A lone tyrosine stands among the aliphatic and charged side chains of a helical binding site. It belongs to the target, a bacterial HEAT repeat domain-containing protein, and the binder facing it is a nanobody.

Target sequence: MQGELKEMIADFMQKGFLENMIDMFKHDTSLYSITGDLLRDERVRVRIGVAALLEELQKERPLEARLALTSLLPLLRDNNPAVRGDAAYLIATVGGREGLESLKPLLNDPEPQVAEIVRDILDEE

Starting nanobody: QLQLVESGGGLVQAGGSMRLSCAASRNINNMQMGWHRQAPGKQRELVAKIYYDVTEYADSVKGRFTISRDNTKNTVYLQMNSLKVEDTAVYYCAAGPGIGEPRYWGQGTQVTVSS

Backbone model:
């Protein structure tokens, strides 16, 4: 059941059905728990969709969007620097002060691009 | 403090072609890169963007413009074909972290299409 729902949401993101996904997350906040898995999807359009979704939900429902934080935090230790950089951006977007504090270790990330993204984020906050 | 420097702009006749380049001061492998333009008296608008192998184009340039990147040279390109007078604008290279909105901008290069 949850695996089927996750795959359906990934398919919607690949197809660009952003408004449908926004409506789904507004009506079922348990869906925030899958956002970390979606950010690891091998399909770049799915990862782009997750970002667009969370950016919009942060604008409309910031307290609920914070629920994504738990799902995103483990990605800061992913082996793939692209995943770490994307996660850092989204954690900064939805995670509030707790999210920003969690990014500080990545100032020393072995991938220079990740470390610089995190520095730019933290310097703005 | 990523720095972006555009080049390749200039004067071209309608129907012609031009290629813009954007050199980045460091690695852009995980960045979303793009081109925006601003015509006189108008707001800046997205022209094209690229993240990995995924591209997106404004409707007004689809089929005529192609964005590409060479990560080994930290460079993004915009190939502009079948140019129209309405393509006249200052073209800006833009970059953002991963899947985010642009945070870094070049200073722009002028493209002028004459009839």
């Amino acid at each position: 059941m949850q695996g089927e729902l996750k795959e359906m949401i990934a398919d919607f993101m690949q197809k660009g059905f952003l408004e449908n996904m926004i409506d789904m997350f507004k009506h079922d906040t348990s869906l925030y728990s899958i956002t970390g898995d979606l950010l690891r999807d091998e399909r770049v359009r799915v990862r782009i969709g997750v970002a667009a979704l969370l950016e919009e939900l942060q604008k409309e429902r910031p307290l609920e969007a914070r629920l994504a934080l738990t799902s995103l935090l483990p990605l800061l230790r992913d082996n793939n620097p692209a995943v770490r950089g994307d996660a850092a951006y989204l954690i900064a977007t939805v995670g509030g002060r707790e999210g920003l504090e969690s990014l500080k270790p990545l100032l020393n990330d072995p991938e220079p691009q990740v470390a610089e993204i995190v520095r730019d984020i933290l310097d703005e906050e | 403090q990523l720095q972006l420097v555009e080049s390749g702009g200039g004067l071209v006749q309608a129907g012609g072609s031009m290629r813009l380049s954007c050199a980045a001061s460091r690695n852009i492998n995980n960045m979303q890169m793009g081109w925006h333009r601003q015509a006189p008296g108008k707001q800046r608008e997205l022209v094209a963007k690229i993240y990995y192998d995924v591209t997106e184009y404004a409707d007004s340039v689809k089929g005529r413009f192609t964005i590409s990147r060479d990560n080994t040279k930290n460079t993004v390109y915009l190939q502009m074909n079948s140019l129209k007078v309405e393509d006249t604008a200052v073209y800006y290279c833009a970059a953002g972290p991963g899947i985010g909105e642009p945070r870094y901008w070049g200073q722009g290069t002028q493209v002028t299409v004459s009839s």

All structures here are computed models, and all effects on binding are predicted from them rather than measured. Each trial edits the template, meaning the best nanobody so far. Residues are numbered sequentially along each chain, without an antibody numbering scheme.

Do I28Q and N29Y, together in CDR1, bring about stronger binding than the starting design's? No, predicted binding about matches it, and the template stays. Position 28 grazes the target's Gln113 as either isoleucine or glutamine. Tyr29 rests against Gln113 more fully than Asn29 does, but the pair shows no net benefit.

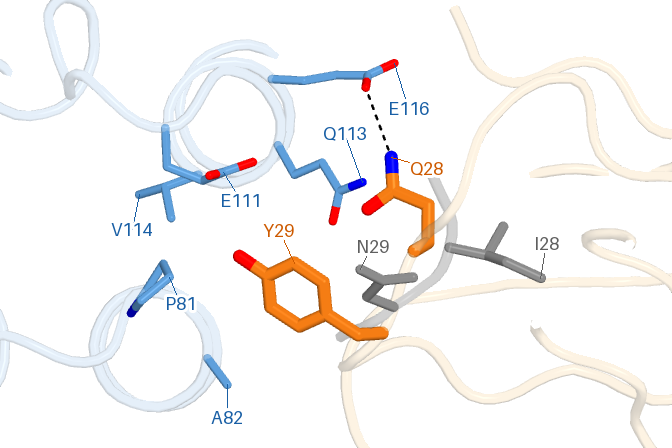
I28Q and N29Y near the target's Gln113, with old side chains in gray, new ones in orange and target residues in blue. The close-ups each come from a single predicted structure, whose polar contacts are dashed; the text goes by what most predictions agree on, which may be fewer bonds.

After I28T in CDR1 and V54H in CDR2, does binding go down? No, it is predicted to stay about level, and neither edit is kept. In the template, Ile28 brushes the target's Gln113, and Val54 lies against the target's Val44, Arg45 and Ile48. Neither replacement can be placed reliably, so contacts cannot explain the result.

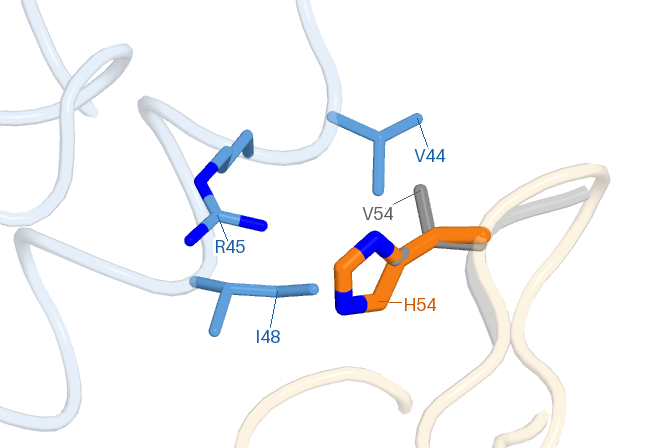
V54H beside the target's Val44, Arg45 and Ile48.

If we swap P97F and G98I into CDR3, does the binder hold the target any differently? Yes, it is predicted to hold on better, and both edits enter the template. Pro97 touches the target's Ile117, whereas Phe97 also reaches Gly85, Asp86 and Gln113. Gly98 only skims the target's Asp86, while Ile98 presses against it and Ala51. Nearby, the binder's Tyr104 gains a hydrogen bond to the target's Glu116, though it and the binder's Ile99 each lose some packing. The larger hydrophobic side chains probably fill the interface more fully, but neither edit can be credited alone.

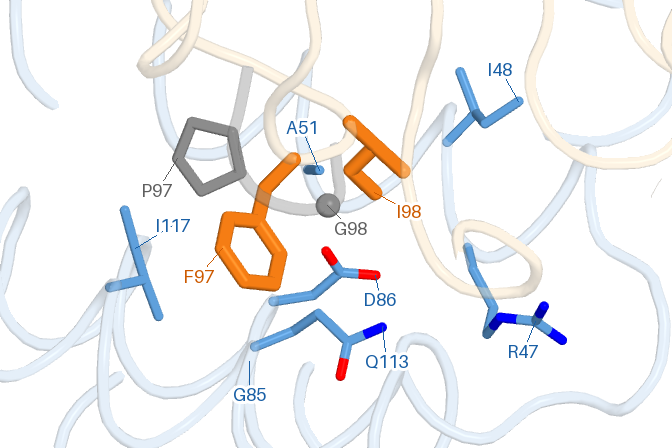
P97F and G98I among the target's Ala51, Gly85, Asp86, Gln113 and Ile117.

Relative to the template, would Y52L in CDR2 be expected to raise or lower binding? Raise it, most likely, so leucine is carried forward. Both side chains lean on the target's Val44, leaving no obvious local explanation. Farther away, the binder's Arg26 gains contact with the target's Glu116 and a salt bridge to its Asp120, and the binder's Asn27 meets the target's Gln113. The binder's Met31, Phe97 and Ile99 give up some contact, so the benefit may come from a resettling of the whole interface.

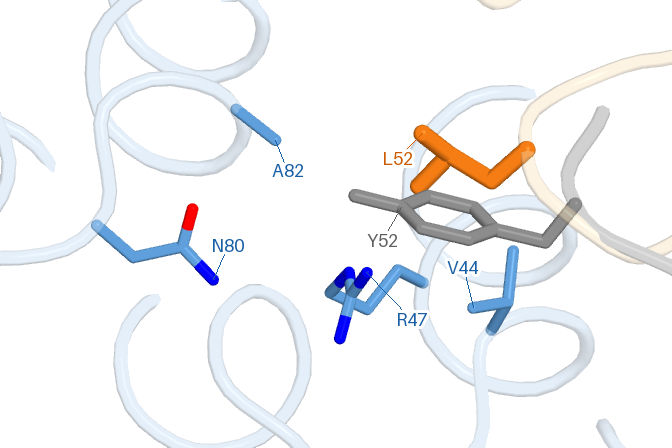
Y52L with the target's Val44, Arg47, Asn80 and Ala82.

Is Y104H in CDR3 beneficial, detrimental or neutral? Detrimental, by prediction, so tyrosine stays. Tyr104 hydrogen-bonds to the target's Asp120, which the shorter histidine hardly reaches. The binder's Asn30 also loses its hold on the target's Ala82 backbone and Ile117. Tyrosine's length probably matters for bringing a hydrogen-bond donor to the carboxylate.

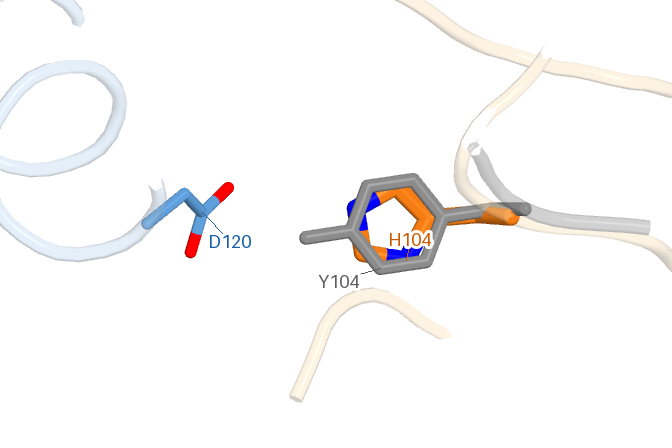
Y104H beside the target's Asp120.

Does binding survive I99S in CDR3 intact? Yes, and it is predicted to improve, so serine joins the template. Ile99 sits against the target's Ala51, Ala52 and Glu55. Ser99 lets go of Ala52 but hydrogen-bonds to Glu55 and makes a backbone hydrogen bond with the target's Tyr89. The binder's Gly100 adds a backbone bond to Glu55. A small hydroxyl group seems a better neighbor for that acid than a branched hydrocarbon.

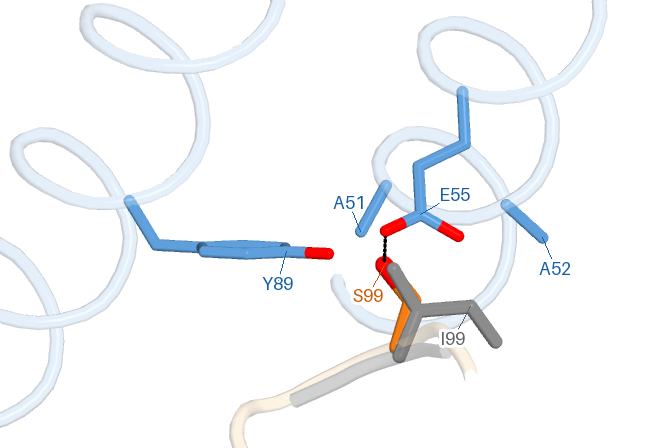
I99S with the target's Ala51, Ala52, Glu55 and Tyr89.

Does S99R bring about stronger binding than the template's? No, predicted binding weakens sharply, and serine stays. Arginine replaces serine's hydrogen bond to the target's Glu55 with a salt bridge, keeps the backbone bond to Tyr89, and adds packing against Ala52 and Tyr89. However, the binder's Asn30 loses its hydrogen bond to the target's Asp86 and its contact with Ile117. Bulk at position 99 may disturb the wider fit despite the complementary charge.

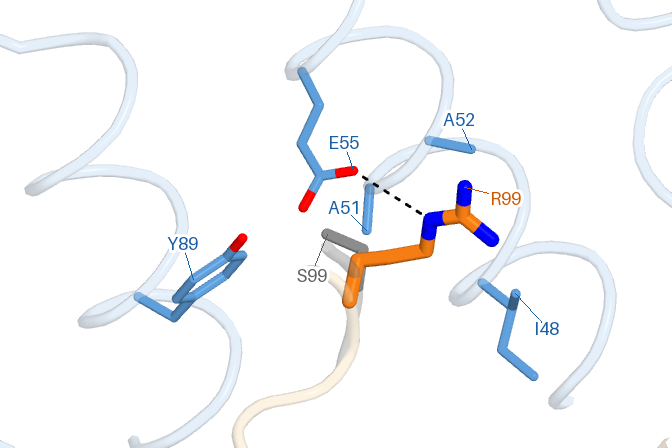
S99R among the target's Ala51, Ala52, Glu55 and Tyr89.

After N30L in CDR1, does binding go down? No, it is predicted to go up instead, and the edit is adopted. Asn30 touches the target's Ala82, Gln113 and Ile117 and hydrogen-bonds to Asp86. Leu30 gives up Asp86 and Ile117 but reaches the target's Pro81, and both it and the binder's Asn29 form backbone hydrogen bonds with Gln113. In CDR3, Phe97 and Arg103 gain contact with the target's Asp120, while the binder's Gly100 loses its bond to the target's Glu55. Leucine plausibly suits the nonpolar proline and alanine patch, though the other shifts may contribute.

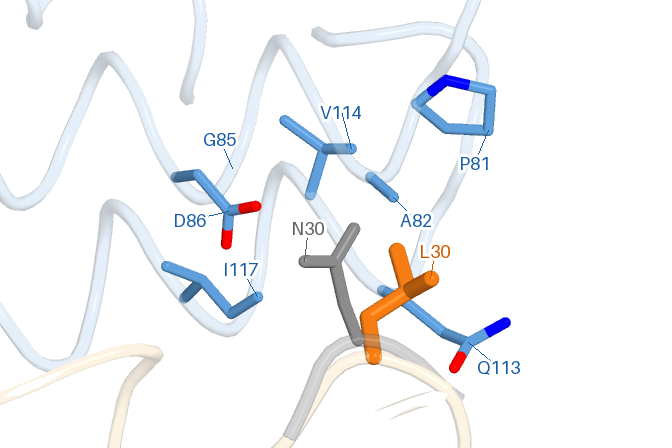
N30L with the target's Pro81, Ala82, Asp86, Gln113 and Ile117.

If we swap N27Q into CDR1, does the binder hold on any differently? Not really; the predicted hold is much as before, and the template stands. Both amide side chains lie against the target's Gln113, and glutamine's extra length finds no new partner.

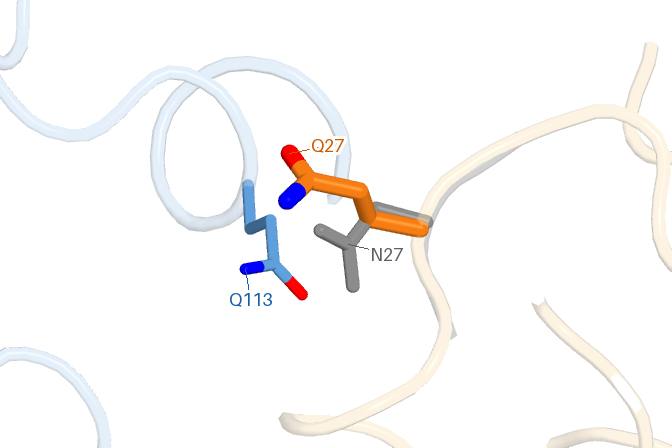
N27Q beside the target's Gln113.

Would S99L be expected to raise or lower binding relative to the template? Lower it, most likely, so it is dropped. Leucine keeps contact with the target's Ala51 and the backbone bond to Tyr89, and it adds Ala52, but its side chain cannot hydrogen-bond to Glu55. Next door, the binder's Ile98 trades the target's Arg47 for Tyr89. With isoleucine, arginine and leucine all behind serine, this position appears to favor a small polar residue.

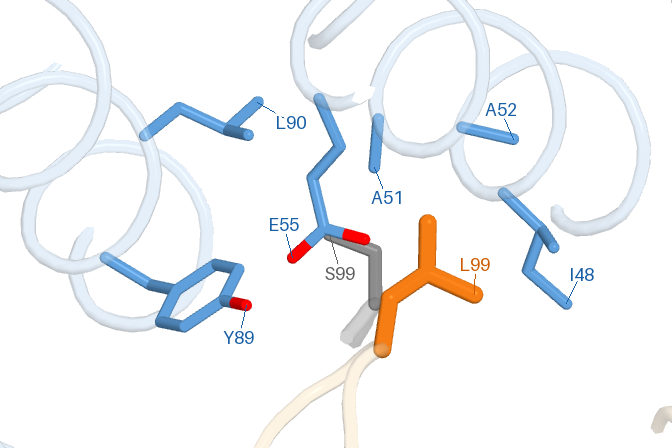
S99L among the target's Ala51, Ala52, Glu55 and Tyr89.

Is R26I in CDR1 beneficial, detrimental or neutral? Detrimental in the model, and arginine remains. Arg26 lies along the target's Glu116 and forms a salt bridge with Asp120, whereas isoleucine has no charge and only grazes Glu116. The binder's Phe97 also slips away from the target's Asp120 and Ile121. New backbone bonds elsewhere do not make up the difference, suggesting that this acidic stretch rewards a long, positive side chain here.

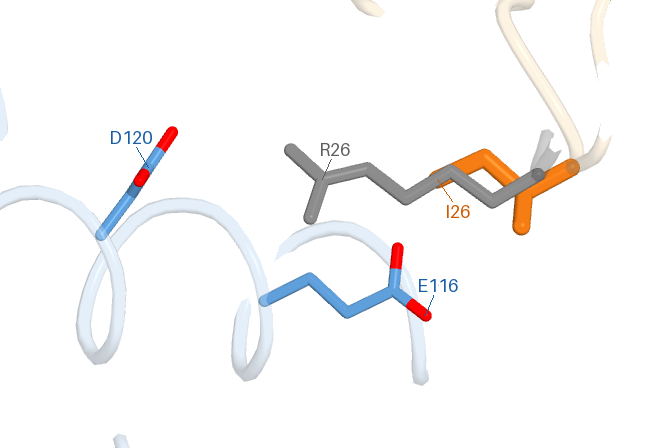
R26I facing the target's Glu116 and Asp120.

Does binding survive V54I in CDR2 intact? Yes, it is predicted to be intact but no better, so the template keeps valine. Both residues cover the target's Val44, Arg45 and Ile48, and the added carbon brings no further contact.

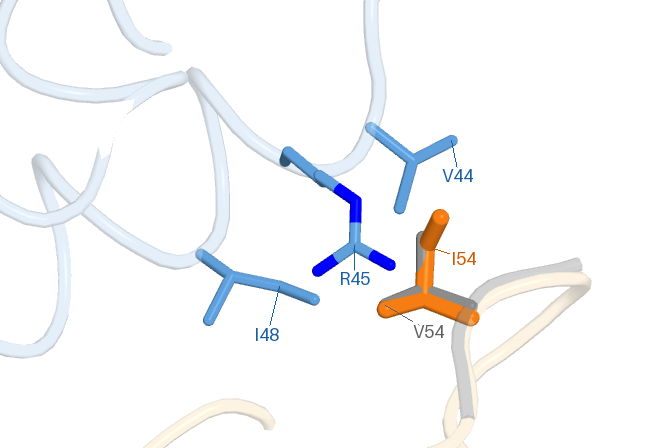
V54I beside the target's Val44, Arg45 and Ile48.

Do D53R in CDR2 and Y104L in CDR3 together bring about stronger binding? No, predicted binding weakens greatly, and both are discarded. Asp53 has only a glancing contact with the target's Val44, and Arg53 finds no lasting partner. Leu104 loses tyrosine's hydrogen bond and packing with the target's Asp120. The binder's Phe97 and Arg103 also lose Asp120, and its Ser99 loses the backbone bond to the target's Tyr89. The Y104H result makes the missing tyrosine a likely cause, but D53R may share the blame.

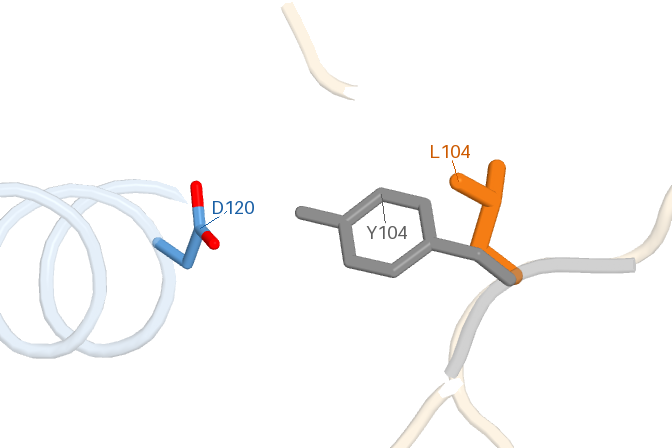
Y104L near the target's Asp120.

After R103Y in CDR3, does binding go down? No, it stays about level in the prediction, and the template is unchanged. Arg103 forms a salt bridge with the target's Glu124 and a hydrogen bond to the Asp120 backbone. Tyrosine makes neither but still rests on Glu124, so those polar links seem dispensable.

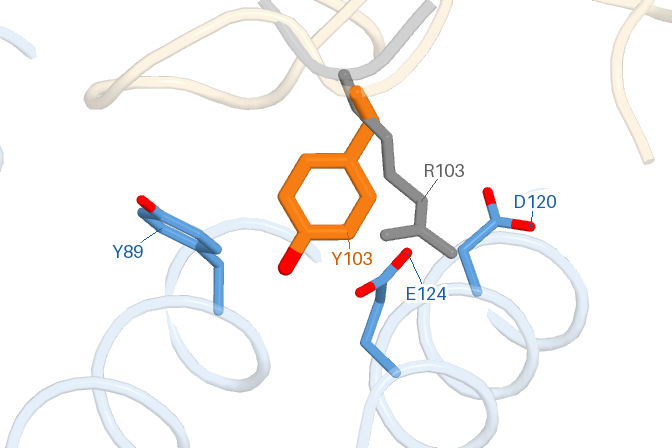
R103Y with the target's Tyr89, Asp120 and Glu124.

If we swap in L30I, does the binder hold the target any differently? Not really; the computed hold is similar, and leucine stays. Isoleucine keeps the target's Ala82 and Gln113, backbone bond included, and exchanges Pro81 for Ile117. CDR3 loses some contact with the target's Asp120 and Glu124 but regains a backbone bond to Glu55. Either branched hydrophobic residue appears to serve.

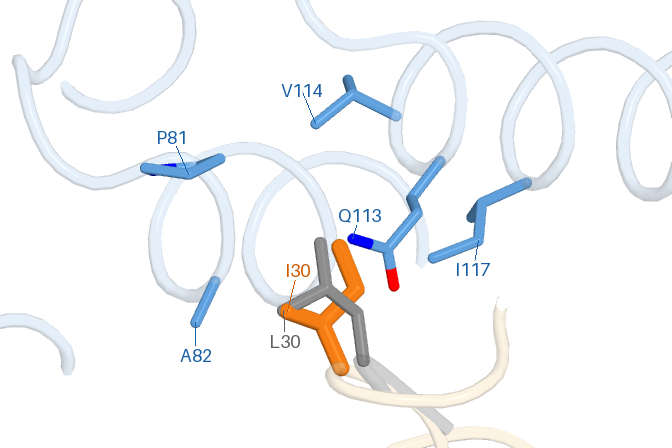
L30I among the target's Pro81, Ala82, Gln113 and Ile117.

Would F97Y be expected to raise or lower binding? Neither; it would likely leave binding about unchanged, so phenylalanine remains. Both rings contact the target's Tyr89, Ile117 and Ile121. Tyrosine adds a hydrogen bond to the target's Glu124, but binder positions 97, 103 and 104 each give up an interaction with the target's Asp120. The gains and losses may cancel.

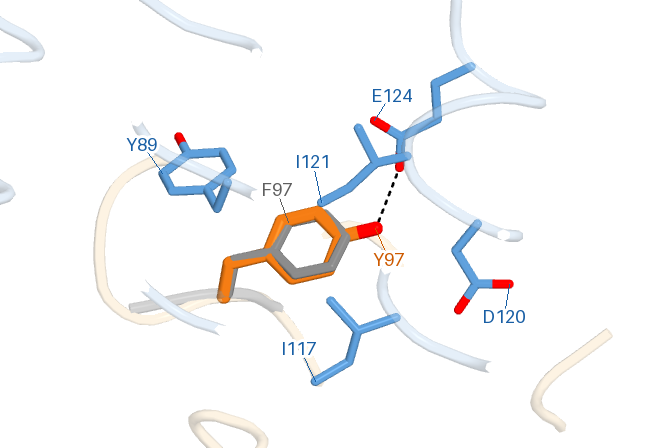
F97Y with the target's Tyr89, Ile117, Asp120, Ile121 and Glu124.

Is T55E in CDR2 beneficial, detrimental or neutral? Neutral, as modelled, and it is not kept. Threonine and glutamate alike make only faint contact with the target's Arg45, and the new negative charge forms no salt bridge.

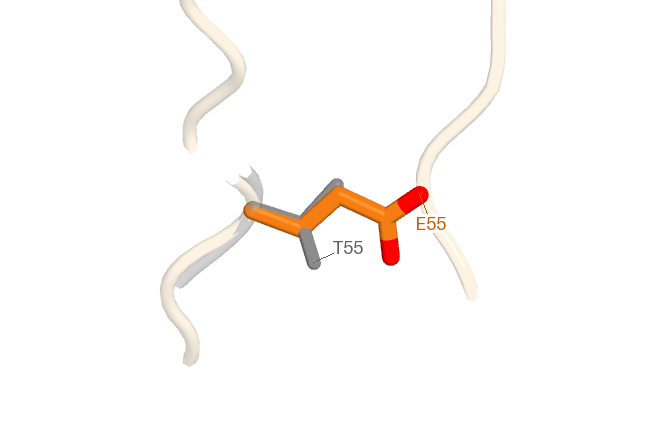
T55E on the binder, with no target residue close enough to be drawn.

Does binding survive R103H intact? Yes, it is predicted to be about the same, and the template retains arginine. Histidine stays against the target's Glu124 without the salt bridge or the bond to the Asp120 backbone, while the binder's Gly100 regains its bond to the target's Glu55. As with R103Y, arginine's charge seems unnecessary here.

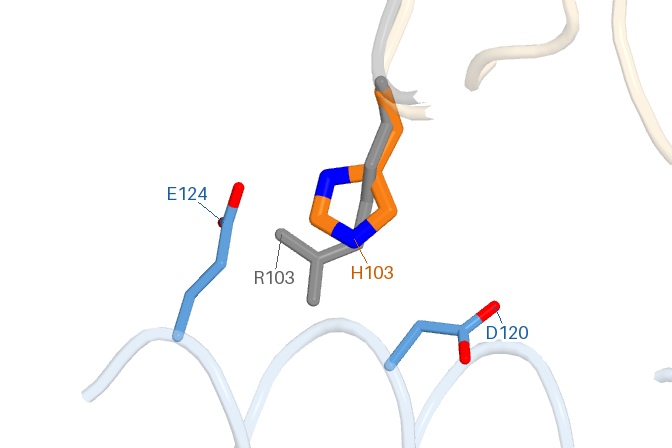
R103H beside the target's Asp120 and Glu124.

The best design overall carries N30L, Y52L, P97F, G98I and I99S. It is predicted to bind far better than the starting nanobody, and its interface is modelled with confidence.

Final nanobody: QLQLVESGGGLVQAGGSMRLSCAASRNINLMQMGWHRQAPGKQRELVAKIYLDVTEYADSVKGRFTISRDNTKNTVYLQMNSLKVEDTAVYYCAAGFISGEPRYWGQGTQVTVSS

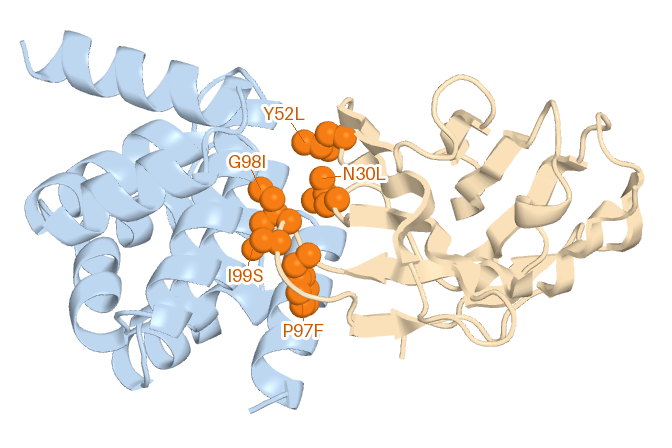
The whole final complex, with the target in pale blue, the binder in pale orange and side chains that differ from the start as orange spheres.

For this target, the predictions favor hydrophobic packing across the helices, joined to well-placed polar groups. In CDR3, that means an aromatic ring at 97 against the target's Tyr89, Ile117 and Ile121, paired with isoleucine at 98 over its Ile48 and Ala51. Leucine or isoleucine suits binder position 30, leucine suits 52, and valine or isoleucine suits 54. The binder's Tyr51, never edited, hydrogen-bonds to the target's Asp86.

The favored polar partners are a small serine at 99 for the target's Glu55, and arginine at 26 and tyrosine at 104 for its Asp120. Binder positions 27, 28, 29, 55 and 103 tolerate the replacements tried. The predictions argue against bulky residues at 99, even one that forms a salt bridge, and against giving up the binder's Arg26 or Tyr104.